# A Helical Minibinder for a Winged Helix DNA-Binding Domain-Containing Protein from Actinomycetes

Target sequence: MVHQRVRLGILTVAHQARRVEFGFLRTALGLTAGNLSQHLTVLEKAGLVDIEKGYEGKRARTWLSLTPAGECALREEVAHLKRLIHQIEQGRPAPES

Starting binder sequence: SSEILERILEVSRQIGRGIRRLDRLEAENDDPDAEPIQRQKQTIKNLIARFLSLVDQVEEAAQ

Computed backbone of the complex, before any changes:
């Protein structure tokens, strides 16, 4: 549950940015480097993100973007969120008229 | 449909617009410590925090 919202955050930011740098994503999500790296390893192994490594000057830089499967997974996560919201609305007691 | 879903999706689009503005600012200025660049980074981080907070509200309510 908790890890699902971080996954949704990663997919959403990567989708909106088209290509996002690891350090920026880490601070924006409020994660440690190890925590973010663990999430990205899972997403990469699932084929949902592409990870691209390189340099900016002497500094190592890591970028990520969504694969086509990652874009599909984001749509599925949004659909799941919609179902949760619908479920909450159905579980509410009906008010007296 | 649901008002909270609409808010989540709108904040998502705001994140995208904010990132594109940051890209333009960085293309115009090589100094990563420039005030407009740092201000825009913070704006995007605040939007991402809001996005996650809205998602948390839905997930907590569903438990």
């Amino acid at each position: 549950m908790v890890h699902q919202r971080v996954r949704l955050g990663i997919l959403t930011v990567a989708h909106q940015a088209r290509r996002v740098e690891f350090g920026f994503l880490r601070t924006a999500l409020g994660l440690t480097a190890g925590n973010l790296s663990q999430h990205l390893t899972v997403l990469e192994k699932a084929g949902l993100v592409d990870i691209e490594k390189g340099y900016e000057g002497k500094r190592a830089r890591t970028w990520l973007s969504l694969t086509p499967a990652g874009e599909c997974a984001l749509r599925e996560e949004v659909a799941h969120l919609k179902r949760l919201i619908h479920q909450i609305e159905q579980g509410r007691p009906a008010p007296e008229s | 449909s649901s008002e909270i879903l609409e808010r989540i999706l709108e904040v998502s689009r705001q994140i995208g617009r904010g990132i594109r503005r940051l890209d333009r600012l960085e293309a115009e200025n090589d100094d990563p410590d420039a005030e407009p660049i740092q201000r825009q980074k913070q704006t995007i981080k605040n939007l991402i925090a809001r996005f996650l907070s809205l998602v948390d509200q839905v997930e907590e309510a569903a438990q």

The site on this winged helix protein, whose sequence here may represent a single domain, was largely helical. It took in target residues from Q4 to A17, a neighbouring stretch from F24 to L29, and a C-terminal helix bearing L81, L84, I85 and I88. The 63-residue binder addressed this surface with two helices. All structures and binding outcomes described here were predicted, not measured.

Each mutant was made from the running best, initially the starting design, and compared with it. Substitutions always refer to the binder.

## The end of helix 2 and the target's terminal helices

The V58→A mutant showed a large loss of predicted affinity. Binder V58, on helix 2, had rested against target L81 and I85, whereas the alanine mutant could not be placed on the target with confidence. Removing the valine's methyl groups probably left this hydrophobic patch underfilled.

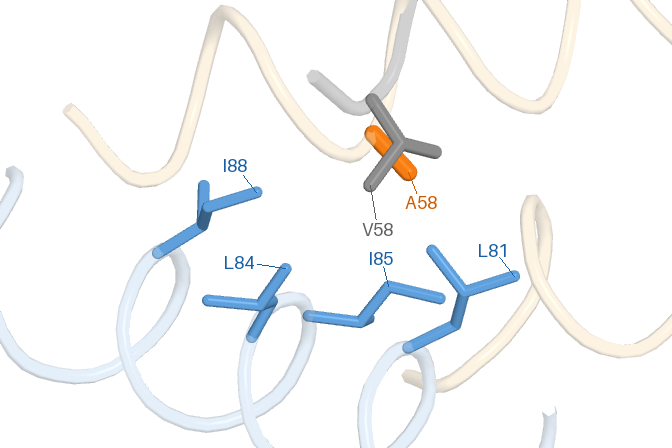
Close-up of V58→A, with the old side chain in gray, the new one in orange, and target L81, L84, I85 and I88 in blue. Each close-up shows one of several predicted models, with close polar atoms joined by dashes; the text counts only contacts that most of the models share.

Against the running best, F51→S/V58→Y likely lost on binding by a wide margin. Again, no reliable binding arrangement emerged. Serine removed the ring that had covered target L8 and T12, while tyrosine put a much bulkier group where valine had met target L81 and I85. Either change could have been responsible.

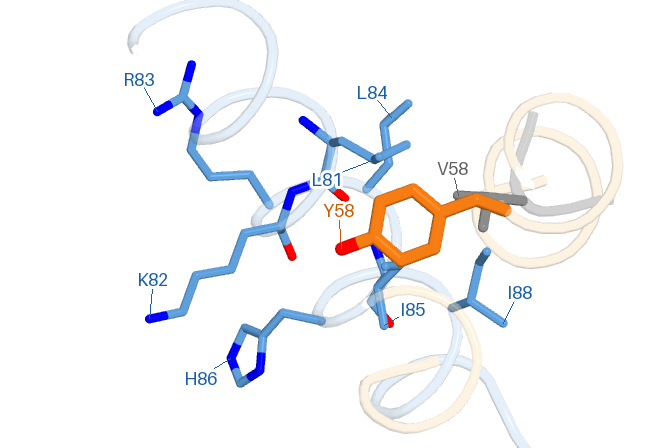
V58→Y, laid onto the earlier design's pose, with target residues including L81, L84, I85 and I88.

Once E59→I was introduced, the modelled interaction persisted essentially unaltered. Binder E59 had only grazed target M1, Q4 and R5, and isoleucine merely brushed M1. The glutamate apparently contributed little, and its branched, nonpolar replacement found little to add.

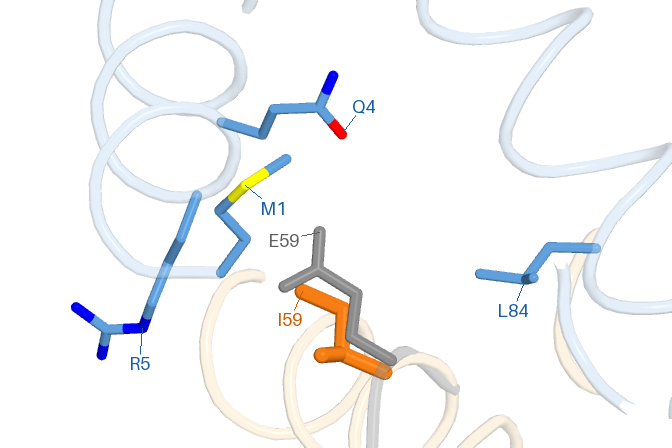
E59→I beside target M1, Q4, R5 and L84.

Judged against the running best, the E59→L mutant's predicted hold was neither firmer nor looser. Leucine did settle against target M1 and R5, and binder Q63 also reached target M1. These additions brought no evident benefit, perhaps because contacts at an exposed chain end are worth little.

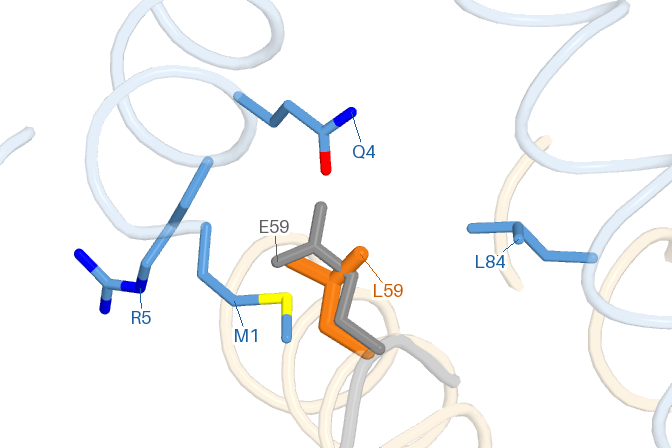
E59→L beside target M1, Q4, R5 and L84.

Combining V58→A/E59→I gave a large drop in predicted affinity. The complex could not be modelled confidently, so the new contacts were unknown. Since E59→I alone had been neutral and V58→A alone very damaging, the loss most plausibly came from removing the valine that lay against target L81 and I85.

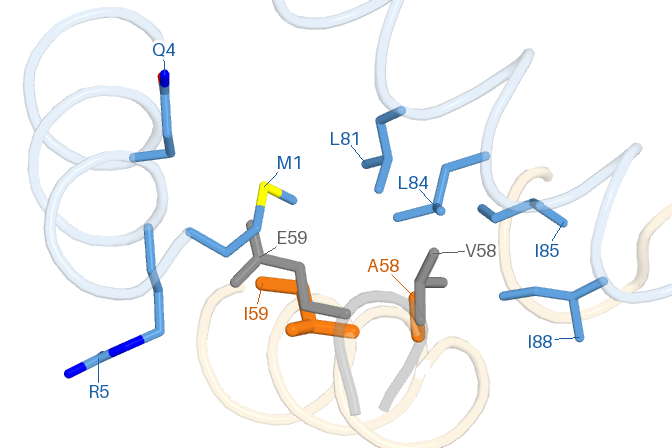
V58→A/E59→I with target M1, Q4, R5, L81, L84, I85 and I88.

Compared with the running best, R20→Q/A61→F was expected to bind far more weakly. On helix 1, glutamine removed a positive charge near target R18 but formed no lasting contact itself. On helix 2, phenylalanine leaned on target I88, as alanine had. These contacts did not explain the loss, which could not be assigned to either substitution. The starting design remained the running best.

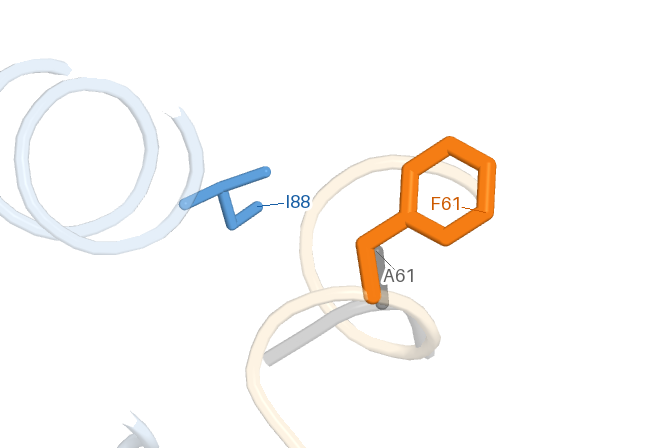
A61→F next to target I88.

## The middle of helix 2 and target residues R5 to L29

With I48→V in place, the computed interaction strengthened greatly. Binder I48 had contacted target V13 and A28; valine, though smaller, kept both and added target L29. Elsewhere, binder I19 gained target F24 and binder V55 gained target L81, while binder I8 and V58 lost contact with that leucine. Such scattered changes suggested that a smaller side chain let the helices sit differently on the target. This mutant became the running best.

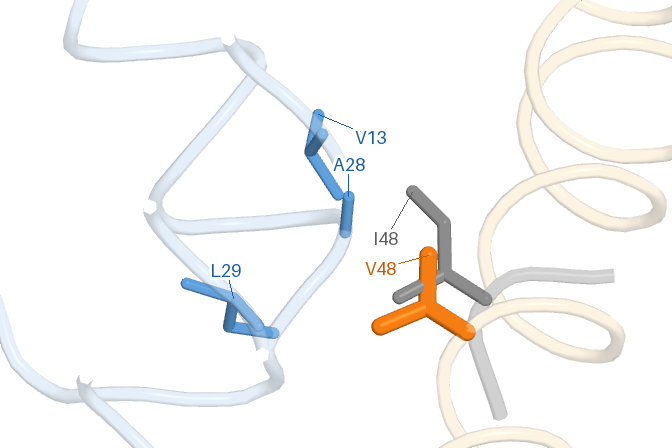
I48→V among target V13, A28 and L29.

Relative to the new running best, the L52→R/E59→Q mutant's predicted grip was far looser. Binder L52 had lain along target R5, whereas arginine hydrogen-bonded to the backbone of target L29. Position 59 stayed marginal, skimming target Q4 and R5 instead of L84. Binder I8 and V58 regained target L81, and V58 lost target L84. Placing a positive charge near target R5, at the expense of nonpolar contact, was a plausible cause, although neither substitution was tested alone.

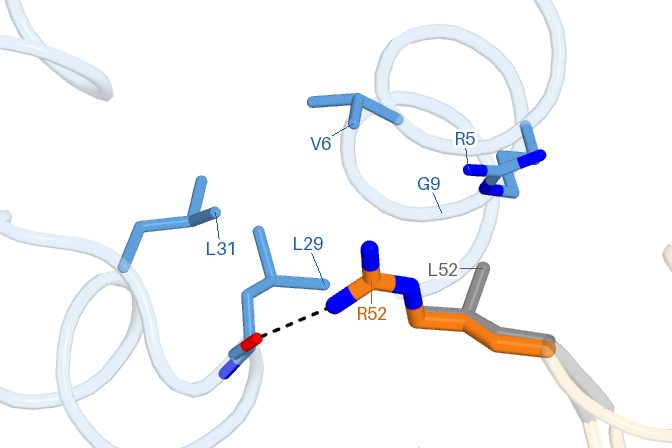
L52→R with target R5, V6, G9, L29 and L31.

For K45→M, predicted affinity stayed near parity. The lysine's contact with target A28 gave way to a methionine contact with target T27, and a backbone hydrogen bond between binder S12 and target Q16 disappeared. Both side chains are long and flexible, and the charge seemed dispensable here.

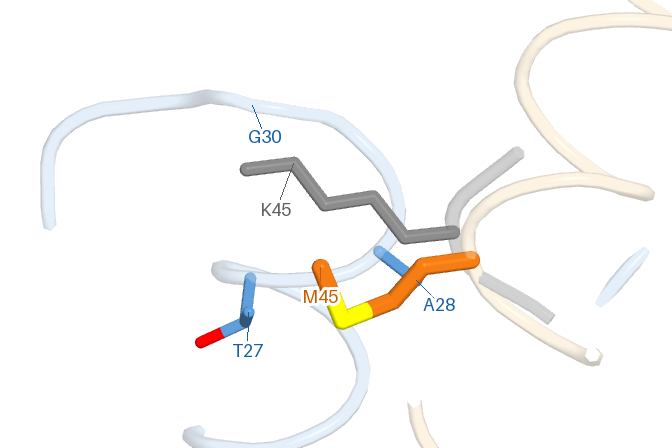
K45→M near target T27, A28 and G30.

Against the running best, F51→L/L52→S likely lost heavily on binding. Leucine at position 51 kept target T12 but no longer reached target L8. Serine still adjoined target R5, but binder D56 lost its close packing with that arginine. Both substitutions reduced the nonpolar surface offered to the target's first helix, which may have explained the loss, though their shares were unresolved.

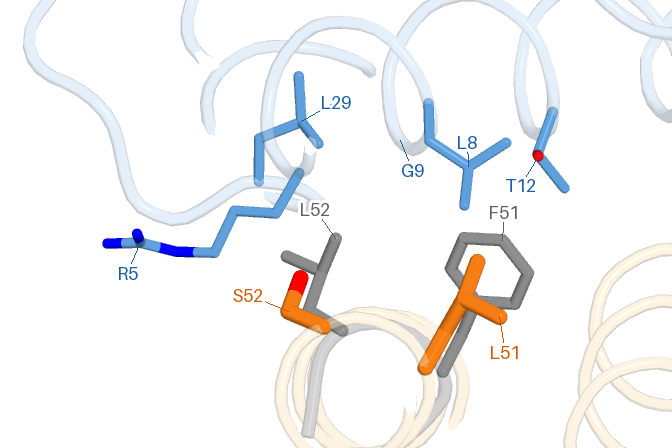
F51→L/L52→S with target R5, L8, G9, T12 and L29.

## The rim and centre of the interface

Once E26→K/E59→Y was introduced, the modelled interaction strengthened. Binder E59 had made only glancing contact with target L84, but tyrosine spanned target M1, Q4, L81 and L84. Binder V58 also recovered target L81, while binder K45 lost target A28. Position 26 had no consistent partner before or after. An aromatic ring bridging the target's terminal helices was the more visible explanation, but a longer-range effect of the charge reversal could not be excluded. Both substitutions were carried forward with I48→V.

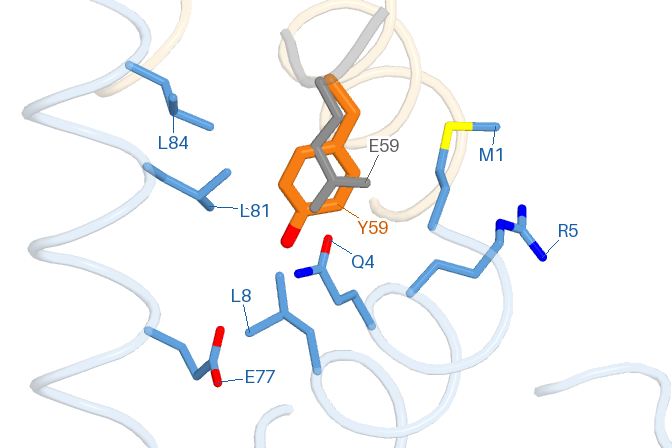
E59→Y with target residues including M1, Q4, L81 and L84.

Judged against this running best, the L52→V mutant's computed hold was much looser. Valine gave up leucine's contact with target R5 and scarcely reached target L29. Binder Y59 also lost target M1, and new contacts from binder K41, K45 and F51 to target F24, A28 and G9, respectively, did not compensate. Leucine probably had the right reach to cover the aliphatic part of target R5, and it also suits a helix better than valine does.

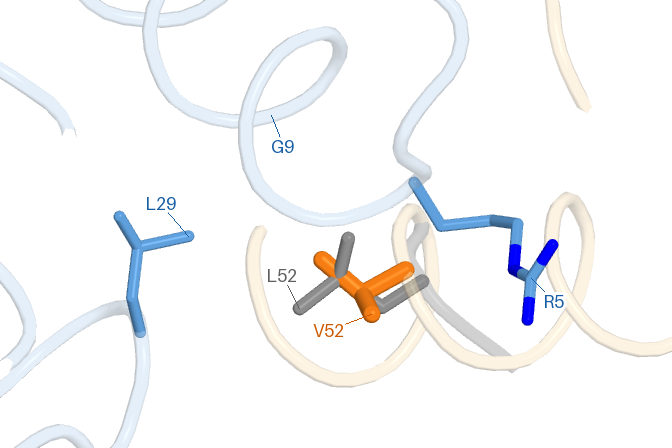
L52→V beside target R5, G9 and L29.

The E60→L mutant left predicted affinity about level. Binder E60 had lacked a stable partner, whereas leucine met target M1, and binder S2 gained a hydrogen bond to target E89. As with E59→L, extra contact at the target's N terminus brought no clear advantage, and the substitution was not retained.

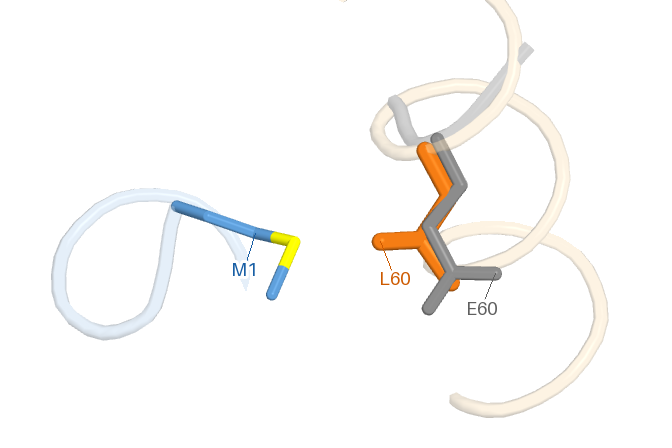
E60→L next to target M1.

Set against the running best, V48→M likely lost on binding. Methionine preserved the valine's contacts with target V13, A28 and L29 and extended to target G9. Because valine had also outperformed isoleucine, this recess appeared to favor a compact side chain, with larger ones perhaps holding the helices slightly apart.

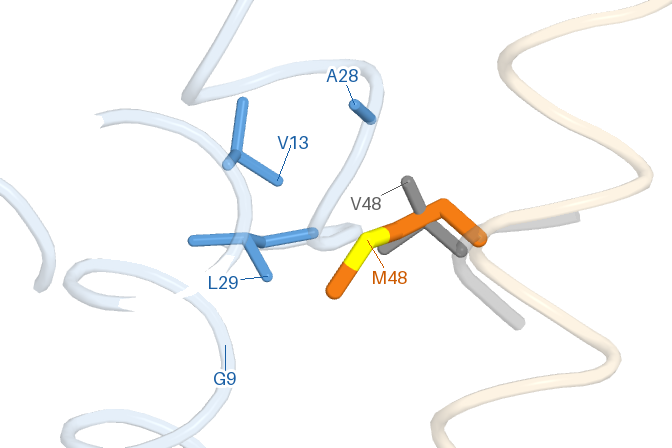
V48→M among target G9, V13, A28 and L29.

## Helix 1 and the surface around target F24

When I19→F was introduced, the predicted interaction grew stronger. Binder I19 had touched target A17 and F24, and phenylalanine extended that coverage to target V13 and Q16. Binder I15 now met target Q16, and binder R20 hydrogen-bonded to the backbone of target Q16 and A17, although binder V48 lost target L29. The broad ring presumably filled the space beside target F24 more completely. I19→F joined the running best.

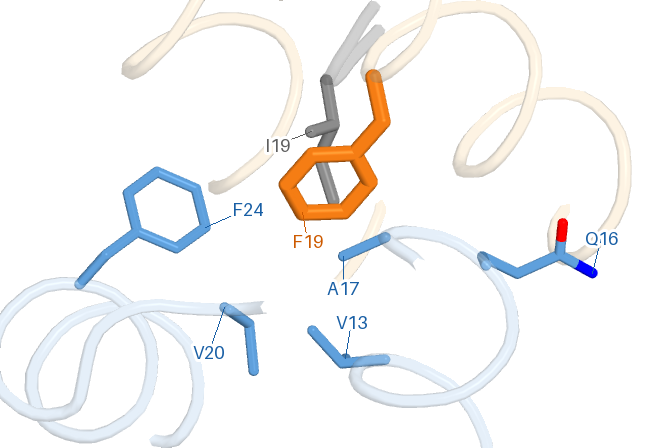
I19→F with target V13, Q16, A17, V20 and F24.

Beside that running best, the L5→F/L9→W mutant's expected hold was neither tighter nor looser. Phenylalanine at position 5 kept target K82 and I85 and added target V78. Binder L9 had just skimmed target V78, and tryptophan found no persistent partner. Extra aromatic bulk near the start of helix 1 thus seemed tolerated but unrewarded.

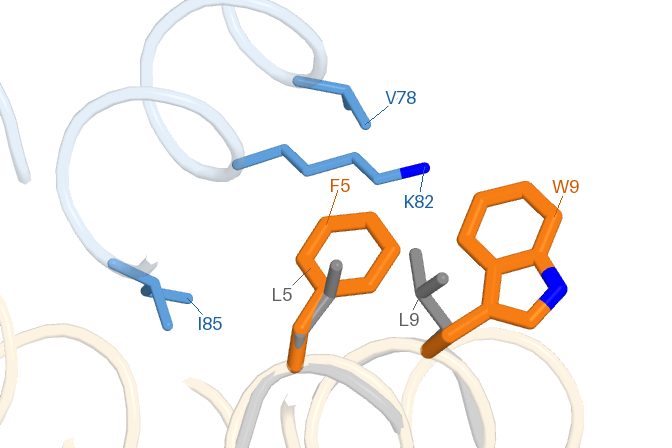
L5→F/L9→W near target V78, K82 and I85.

The A27→E/K45→L mutant came out at rough parity in predicted affinity. Binder position 27 did not engage the target in either form. Leucine at position 45 retained target F24 and A28 and replaced the lysine's hydrogen bond to target T27 with a packing contact. Together with K45→M, this suggested that the lysine's aliphatic stem mattered more than its amino group. Neither substitution was kept.

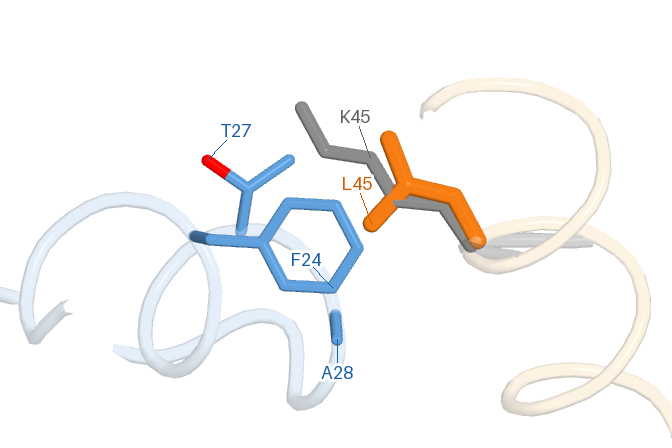
K45→L beside target F24, T27 and A28.

## The interface as a whole

The best design overall carried I19→F/E26→K/I48→V/E59→Y. It was predicted to bind far better than the starting design, with a confidently modelled interface.

Final binder sequence: SSEILERILEVSRQIGRGFRRLDRLKAENDDPDAEPIQRQKQTIKNLVARFLSLVDQVYEAAQ

In this complex, binder K26 and K41 formed salt bridges with target E56, and binder D33 formed one with target R59. The K26 pairing had not appeared when that lysine was introduced, a further reason not to credit Y59 alone for their joint gain.

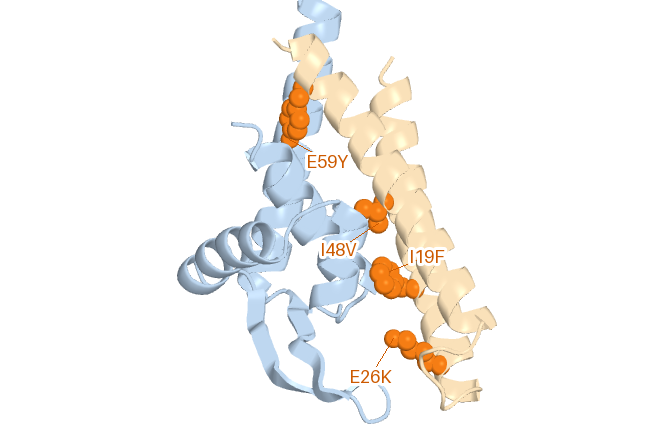
The whole final complex, with the target in pale blue, the binder in pale orange, and the side chains from I19→F/E26→K/I48→V/E59→Y as orange spheres.

The predictions favored a hydrophobic binder face with side chains sized to each part of the site. They preferred a compact valine at position 48 against target V13 and A28, but a broad phenylalanine at 19 beside target A17 and F24. Leucine at 52, along target R5 and L29, and valine at 58, against target L81, L84 and I85, were both costly to shorten. Evidence from paired substitutions, necessarily less certain, supported phenylalanine at 51 over target L8 and T12, and tyrosine at 59 together with lysine at 26. Polar contacts bordered this face, including binder S12 and R20 with target Q16 and binder D56 with target R5, although none was tested in isolation.

The predictions argued against alanine at binder position 58, valine at 52, and isoleucine or methionine at 48, as well as the pairs F51→S/V58→Y, F51→L/L52→S, L52→R/E59→Q and R20→Q/A61→F. They were largely indifferent to the hydrophobic replacements tried at positions 5, 9, 45 and 60. On this target they favored a close fit along the central hydrophobic face over simply adding contacts at its edges.